# Mutations in a nanobody against a class II aldolase/adducin family protein

The target was a bacterial class II aldolase/adducin family protein.

Target sequence: MVYYQMRKLQLIGRLLFEEGLVDARAGNLSVRIGDKMLITRRGSFLGDLKDHDFILLDIKRESLLDERASSELVVHREVYLKTQKRAVVHAHPVSAVKLSFEKDLIVPKDSEGKELLGSVRVLKELPSGSYQLAQAVAETLAGEKLVVVRGHGVFSADTDVFYAYSHISVLEHSCKILLDE

Starting nanobody, numbered sequentially along the chain: QVQLVESGGGLVQAGGSLRLSCAASERTVSNYGMGWFRQAPGKEREFVAAINSSGDSTDYADSVKGRFTISRDNNKNTISLQMNSLKPEDTAVYYCAAGLSGAWTLFAKRYDHWGQGTQVTVSS

The two are predicted to dock like this:
């Protein structure tokens, strides 16, 4: 189970980097495995995740090992504590972030974006790695596929890491179309 | 701001029982892991018990396992500590604390909000 999920996360990290949805220092991924989560380590490179770039942590209990995980660990944990989602993807799609300064709601005009995403909420700017960000993101993802954080990036959560990633990929495509108007 | 108020302390003979309660001022406390800590005179505050936000994950200090039970009622915004088979060594001020996440922790520094405490005295 852990090894299978690790291979999926490695693929998704590469896809995120190759599509330009993260730079060399940004982004984090996790999947839920029972009462634990498999999450990317602090400082890992999503474009070439190795087996040692992951850490398995308890969702319901904090530990000293938490320090080794991504700085956004608190967001991933709160999503799993408040929702039934099984995967979380955090990325920095440039077009979505650019639109986040102008809109509180991103409404795709392309047919795929309309059908898959509908409208996408933009949260006010909140400090990275903060509990305030974690609470706001988790509350939103209880009923939404993804959410944009003004000036920061996107958090997406779903039953599988591929769906969480694909929603971000579609969002960025829709945002590029909106910006070309 | 979250305010926590402990109650249920008092004087009890060894072998007796007490039930501590912690009332929270705001419903948002249901988002947080909660803990009970205690401090005897001249000693450092020590971990007693903790519970996650939903109430389905708990832990206890070794010295109280099997004797104490932490529980929560998120509809009433209360956290409780049932203390059975009390010993003189359990004599302390007991504090309720709220964390910053829905997970529990044994580390006092991870708790942001603290009550004023309630005295438990166990006579021999």
């Amino acid at each position: 189970m852990v090894y299978y999920q690790m291979r999926k996360l490695q693929l998704i990290g590469r896809l995120l980097f190759e599509e330009g949805l993260v730079d060399a220092r940004a982004g984090n991924l996790s999947v839920r495995i029972g009462d634990k989560m498999l999450i990317t380590r602090r400082g890992s490179f999503l474009g070439d995740l190795k087996d040692h770039d992951f850490i398995l942590l308890d969702i319901k209990r904090e530990s000293l090992l938490d320090e080794r995980a991504s700085s956004e660990l608190v967001v991933h944990r709160e999503v799993y504590l408040k929702t039934q989602k099984r995967a979380v993807v955090h990325a920095h799609p440039v077009s979505a972030v650019k639109l986040s300064f102008e809109k509180d709601l991103i409404v795709p005009k392309d047919s795929e974006g309309k059908e898959l995403l509908g409208s996408v909420r933009v949260l006010k700017e909140l400090p990275s790695g903060s509990y305030q960000l974690a609470q706001a993101v988790a509350e939103t993802l209880a009923g939404e596929k993804l959410v944009v954080v003004r000036g920061h990036g996107v958090f997406s959560a779903d039953t599988d890491v591929f769906y969480a990633y694909s929603h971000i990929s579609v969002l960025e495509h829709s945002c590029k179309i909106l910006l070309d108007e | 701001q979250v305010q926590l108020v402990e109650s249920g302390g008092g004087l009890v003979q060894a072998g007796g029982s007490l039930r501590l309660s912690c009332a929270a001022s705001e419903r948002t406390v249901s988002n947080y892991g909660m803990g009970w800590f205690r401090q005897a005179p001249g000693k450092e505050r020590e971990f007693v018990a903790a519970i996650n936000s939903s109430g389905d994950s708990t832990d206890y200090a070794d010295s109280v396992k099997g004797r104490f039970t932490i529980s929560r009622d998120n509809n009433k915004n209360t956290i409780s500590l049932q203390m059975n088979s009390l010993k003189p060594e359990d004599t302390a001020v007991y504090y309720c604390a709220a964390g910053l996440s829905g997970a529990w922790t044994l580390f006092a520094k991870r708790y942001d909000h603290w009550g004023q405490g309630t005295q438990v005295t166990v006579s021999s």

All structures and changes in binding were computed, not measured.

## 1. R110E

The binder bearing R110E was predicted to fall far below the starting design, which served as the baseline. In CDR3, R110 had formed a salt bridge with target E62 and a hydrogen bond to target Y131. The variant could not be docked reliably, plausibly because glutamate replaced that attraction with repulsion from E62.

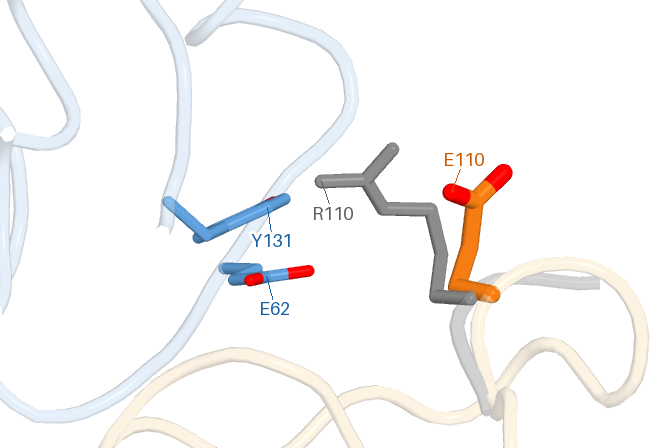
R110E overlaid on the baseline pose, with the old side chain gray, the new one orange and target E62 and Y131 blue. Only one of the repeated predictions is pictured each time, with dashes for its possible hydrogen bonds; the text counts only contacts that most of the models share.

## 2. S57Y

Set against the baseline, S57Y had far weaker predicted binding. The small CDR2 serine had rested against target K60, whereas the tyrosine variant yielded no dependable complex. An aromatic ring may have been too bulky beside this target loop.

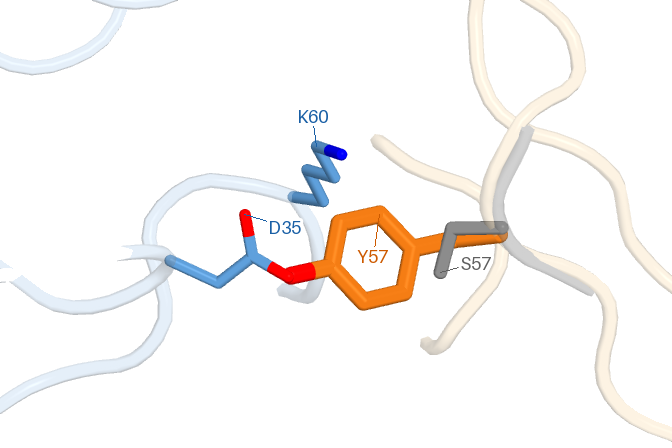
S57Y overlaid on the baseline pose, near target D35 and K60.

## 3. F107W

As a variant of the baseline, F107W was predicted to be a much weaker binder. F107 in CDR3 had packed against target L64, a helix residue, and the binding mode became uncertain with tryptophan. The larger ring probably fitted this hydrophobic patch poorly.

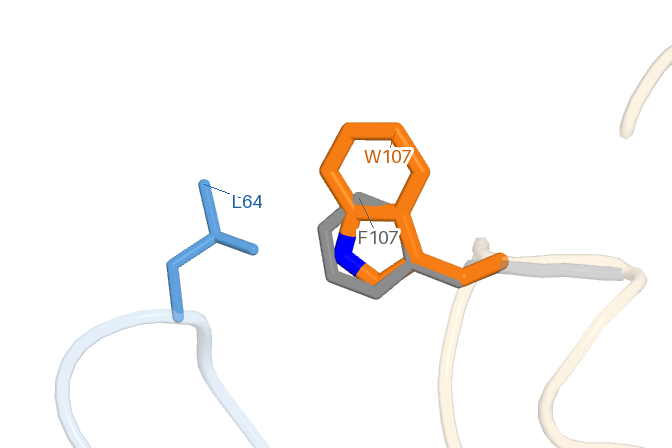
F107W overlaid on the baseline pose, beside target L64.

## 4. S53W and L106I

The binder bearing S53W and L106I outperformed the baseline in the predictions, and both mutations were carried forward. S53 in CDR2 had made no lasting contact, but W53 lay against target L81 and K82 and hydrogen-bonded to the L81 backbone. Tryptophan suits such a helical surface, offering a broad nonpolar face and a ring NH donor.

Binder N31 also gained a backbone hydrogen bond to target K82, while binder D56 stopped packing against target K60. CDR3 position 106 had no stable contact before or after, so W53 was the likelier contributor, although it was not tested alone.

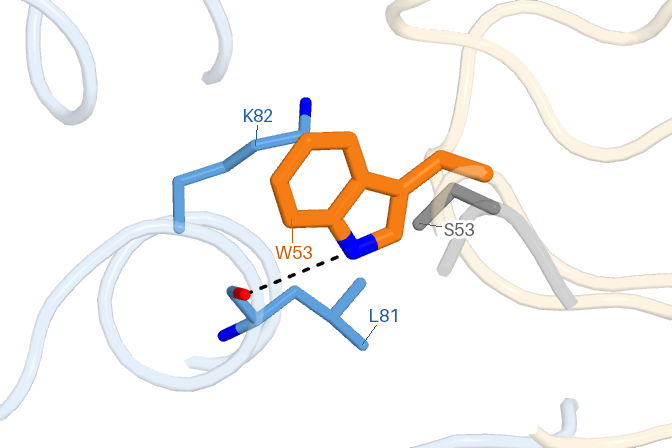
S53W with target L81 and K82.

## 5. L100K, S101R and G102N

The combination of L100K, S101R and G102N stood far below the baseline in predicted binding. In CDR3, L100 and S101 had packed against target Y131, while backbone hydrogen bonds linked L100 to target Q135 and G102 to target E78. No reliable placement emerged for the variant. Long charged side chains may have crowded Y131, or losing glycine may have strained the loop.

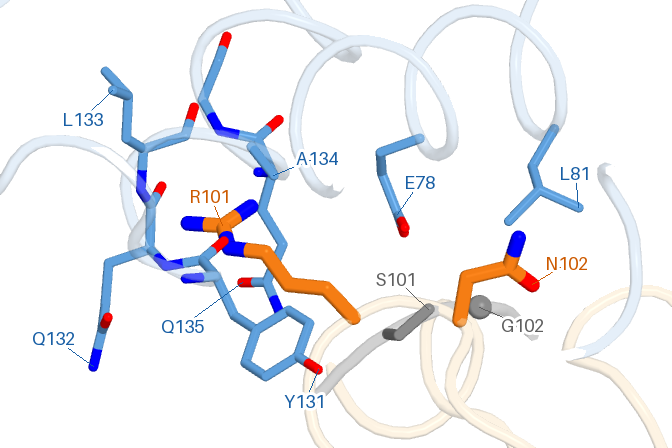
S101R and G102N overlaid on the baseline pose, among target residues including E78, Y131 and Q135.

## 6. S54D, S57D and W104H

The variant with S54D, S57D and W104H was predicted to bind more strongly than the baseline and replaced it. In CDR2, D57 kept the packing against target K60 and added a salt bridge to target R61. That arginine also gained a backbone hydrogen bond from binder T58, plus packing and a salt bridge from binder D59. Binder position 54 still made no persistent contact.

In CDR3, H104 preserved the tryptophan's backbone-to-backbone hydrogen bonds with target K60 and E62 and its packing against R61. Better charge pairing with the basic target loop was a plausible explanation, but no mutation was isolated.

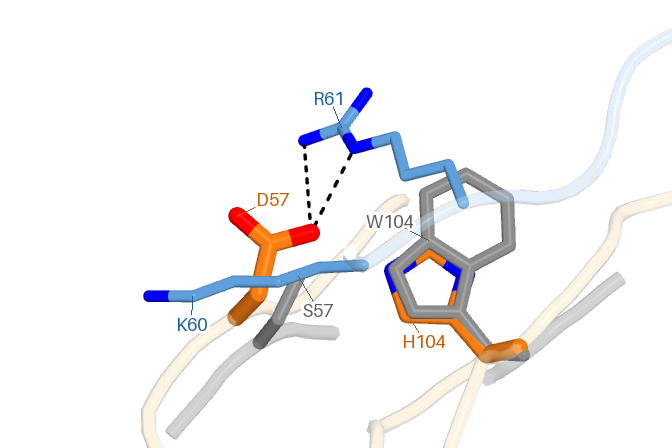
W104H and S57D with target K60 and R61.

## 7. T58P, D59G and L100W

The binder bearing T58P, D59G and L100W was predicted to underperform the baseline. In CDR2, P58 retained the backbone hydrogen bond to target R61, but G59 only grazed that residue, giving up the aspartate's packing and salt bridge. Binder W100 lay against target Y131 as leucine had, and binder T105 gained packing against target E62. The lost salt bridge may have mattered most, though the other mutations could have contributed.

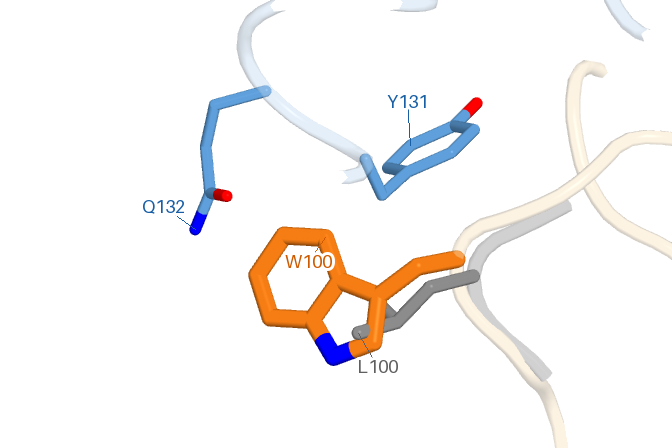
L100W with target Y131 and Q132.

## 8. F107L

Compared with the baseline, F107L improved predicted binding and was carried forward. Like the phenylalanine in the baseline, leucine packed against target S63 and L64. Nearby, binder T105 gained packing against target E62 and a hydrogen bond to its backbone. Together with the F107W result, this suggested that a smaller hydrophobic side chain let CDR3 settle more closely against the target.

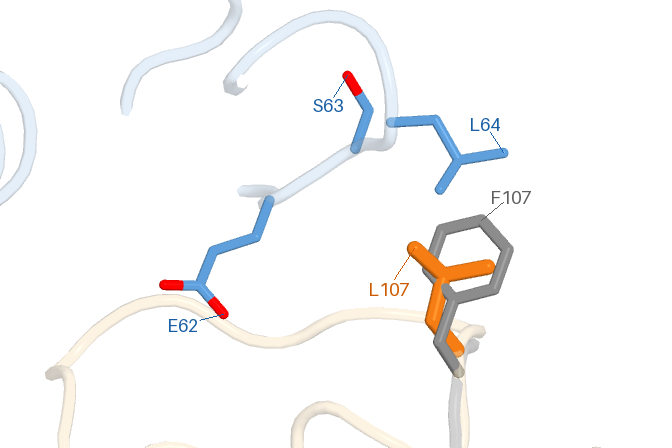
F107L with target E62, S63 and L64.

## 9. S101T and L107F

As a variant of the baseline, S101T with L107F was a weaker binder in the predictions. T101 still packed against target Y131 but lacked the serine's hydrogen bond to target E78. F107 kept contact with target S63 and L64, while binder T105 lost its hydrogen bond to the target E62 backbone. Packing against target K60 shifted from binder A103 to binder D56. Reversing the favorable F107L mutation probably contributed, leaving the cost of threonine unresolved.

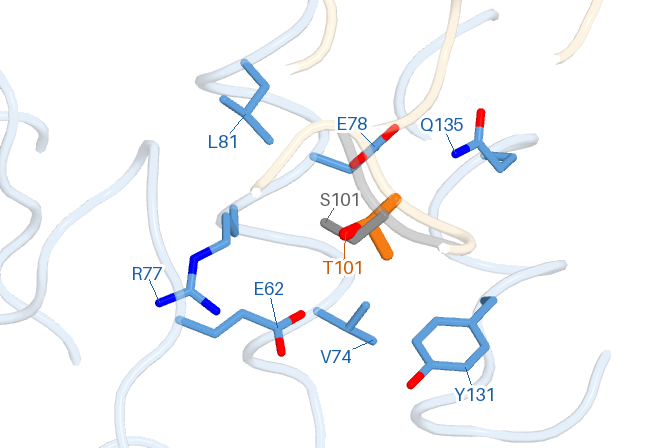
S101T among target residues including E62, E78 and Y131.

## 10. I106R

The binder bearing I106R was predicted to perform much like the baseline, which was retained. Neither side chain at this CDR3 position engaged the target consistently, which may explain why a new charge was tolerated. Binder S101 switched its hydrogen bond from target E78 to target E62.

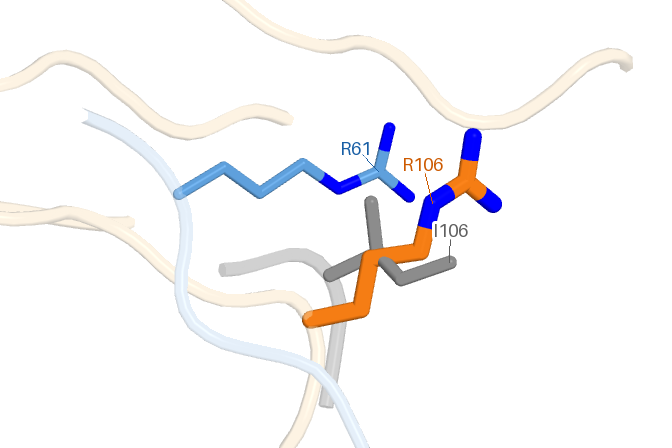
I106R with target R61.

## 11. D57W and L100M

Together, D57W and L100M fell far short of the baseline in computed binding. W57 packed against target D35 and K60 but gave up the salt bridge to target R61. Hydrogen bonds from binder T58 to R61 and from binder W53 to the target L81 backbone also disappeared.

M100 stayed against target Y131 and added a backbone hydrogen bond to target Q135. Target K60 gained packing from binder D56 and a hydrogen bond to its backbone from binder H104, but these additions did not compensate. As with S57Y, a large ring at position 57 may have disturbed CDR2.

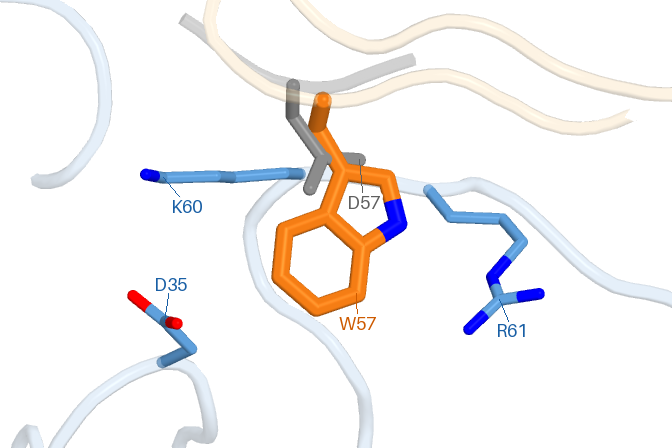
D57W with target D35, K60 and R61.

## 12. L100V

As a variant of the baseline, L100V was predicted to bind more weakly. Valine still touched target Y131, and binder S101 moved its hydrogen bond from target E78 to E62. The same switch had carried no evident cost with I106R, so the contacts did not readily explain the decline. The shorter, β-branched side chain may have covered the tyrosine less well.

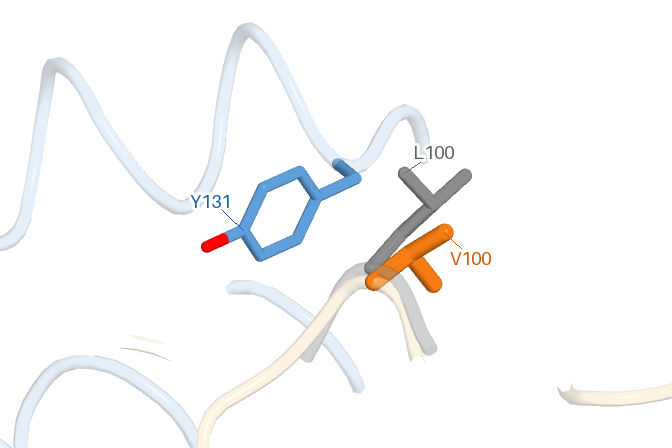
L100V with target Y131.

## 13. Y32I

The binder bearing Y32I roughly matched the baseline in predicted binding and was not adopted. Y32 in CDR1 had only brushed target Q135, and isoleucine made no lasting contact, consistent with a peripheral position. Binder S101 again exchanged target E78 for E62 as its hydrogen-bond partner.

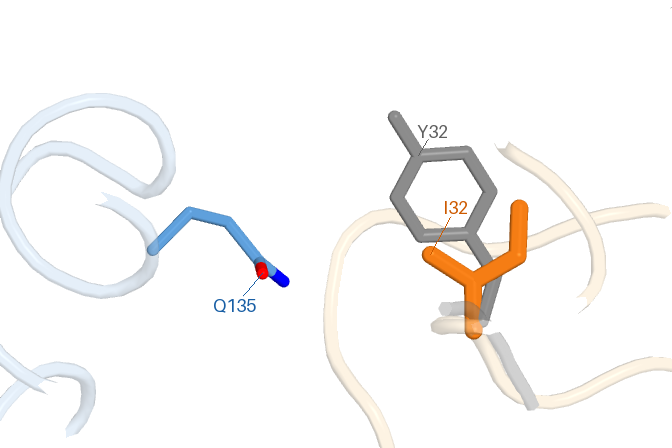
Y32I with target Q135.

## 14. S101T, L107F and A108E

Set against the baseline, S101T, L107F and A108E lowered predicted binding. As in variant 9, hydrogen bonds from binder position 101 to target E78 and from binder T105 to the target E62 backbone were lost. T101 and F107 preserved the packing at their positions, and binder D56 gained packing against target K60. CDR3 position 108 formed no stable contact as either residue, and glutamate offered no evident rescue.

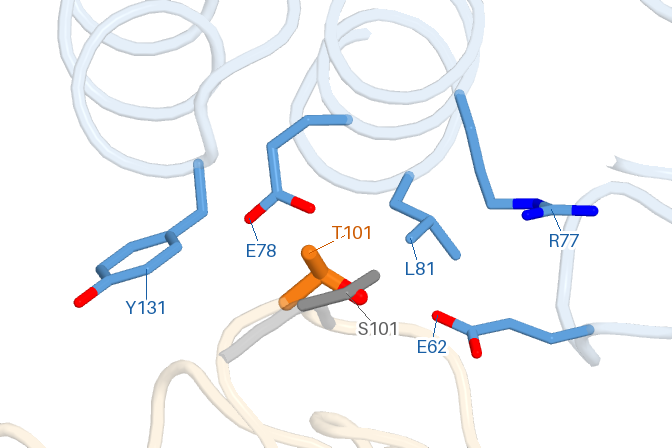
S101T with target E62, R77, E78, L81 and Y131.

## 15. T105S

The T105S variant was predicted to be about as effective a binder as the baseline, which stayed in place. T105 in CDR3 had packed against target E62 and hydrogen-bonded to its backbone, whereas serine made only glancing contact. Binder L107 also lost its packing against target S63. These contacts therefore seemed dispensable, which cautioned against attributing the benefit of F107L to T105 alone.

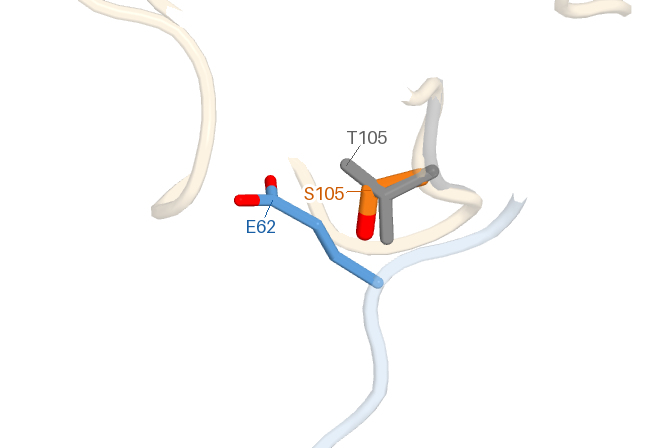
T105S with target E62.

## 16. D56W, S101E and H104E

The binder bearing D56W, S101E and H104E was predicted to underperform the baseline by a wide margin. Binder D56 had formed a salt bridge with target K60, S101 had engaged target E78 and Y131, and H104 had lain along target K60, R61 and E62. The variant gave no trustworthy complex. Removing the salt bridge while placing glutamates near target E62 and E78 probably spoiled the charge match, although the individual effects were not separated.

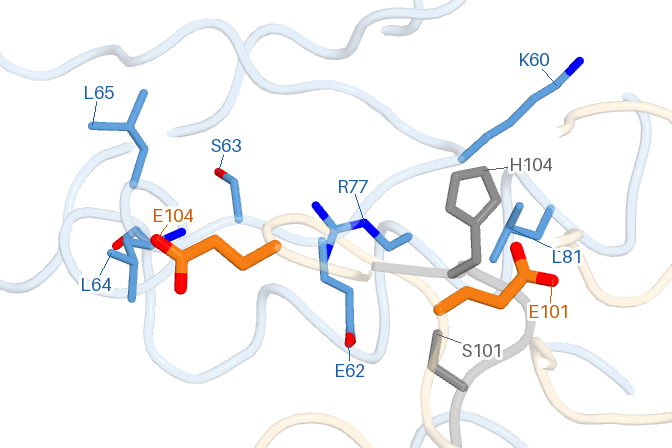
S101E and H104E overlaid on the baseline pose, among target residues including K60, E62 and R77.

## Final design and target preferences

The best design was variant 8, which carried S53W, S54D, S57D, W104H, L106I and F107L. It was predicted to bind far better than the starting nanobody, and its interface was modelled with confidence.

Final sequence: QVQLVESGGGLVQAGGSLRLSCAASERTVSNYGMGWFRQAPGKEREFVAAINWDGDDTDYADSVKGRFTISRDNNKNTISLQMNSLKPEDTAVYYCAAGLSGAHTILAKRYDHWGQGTQVTVSS

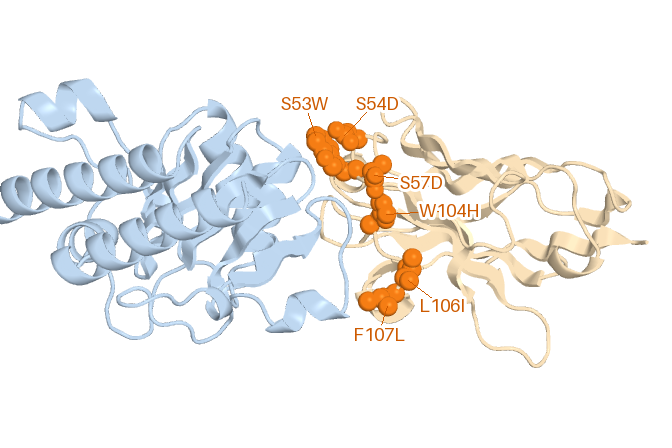
The final complex, with the target pale blue, the binder pale orange and side chains that differ from the start as orange spheres.

The predictions favored an acidic CDR2 facing the target's basic loop, with binder D56, D57 and D59 pairing with target K60 and R61. Binder R110 supplied the opposite charge for target E62. Binder position 104 held the same loop largely through its backbone, with either histidine or tryptophan.

Around these polar contacts, the favored binder placed tryptophan at 53 against target L81 and K82, leucine at 100 against target Y131, and leucine in preference to an aromatic residue at 107 against target L64. It kept the small S101 and G102 beside target E78. Binder positions 32, 105 and 106 tolerated the replacements tried.

The predictions argued against charge reversal at binder position 110, large rings at 57 or 107, and valine at 100. Removing the acids at 56 or 59 and enlarging 101 or 102 also appeared unfavorable, though those mutations were tested only in combination.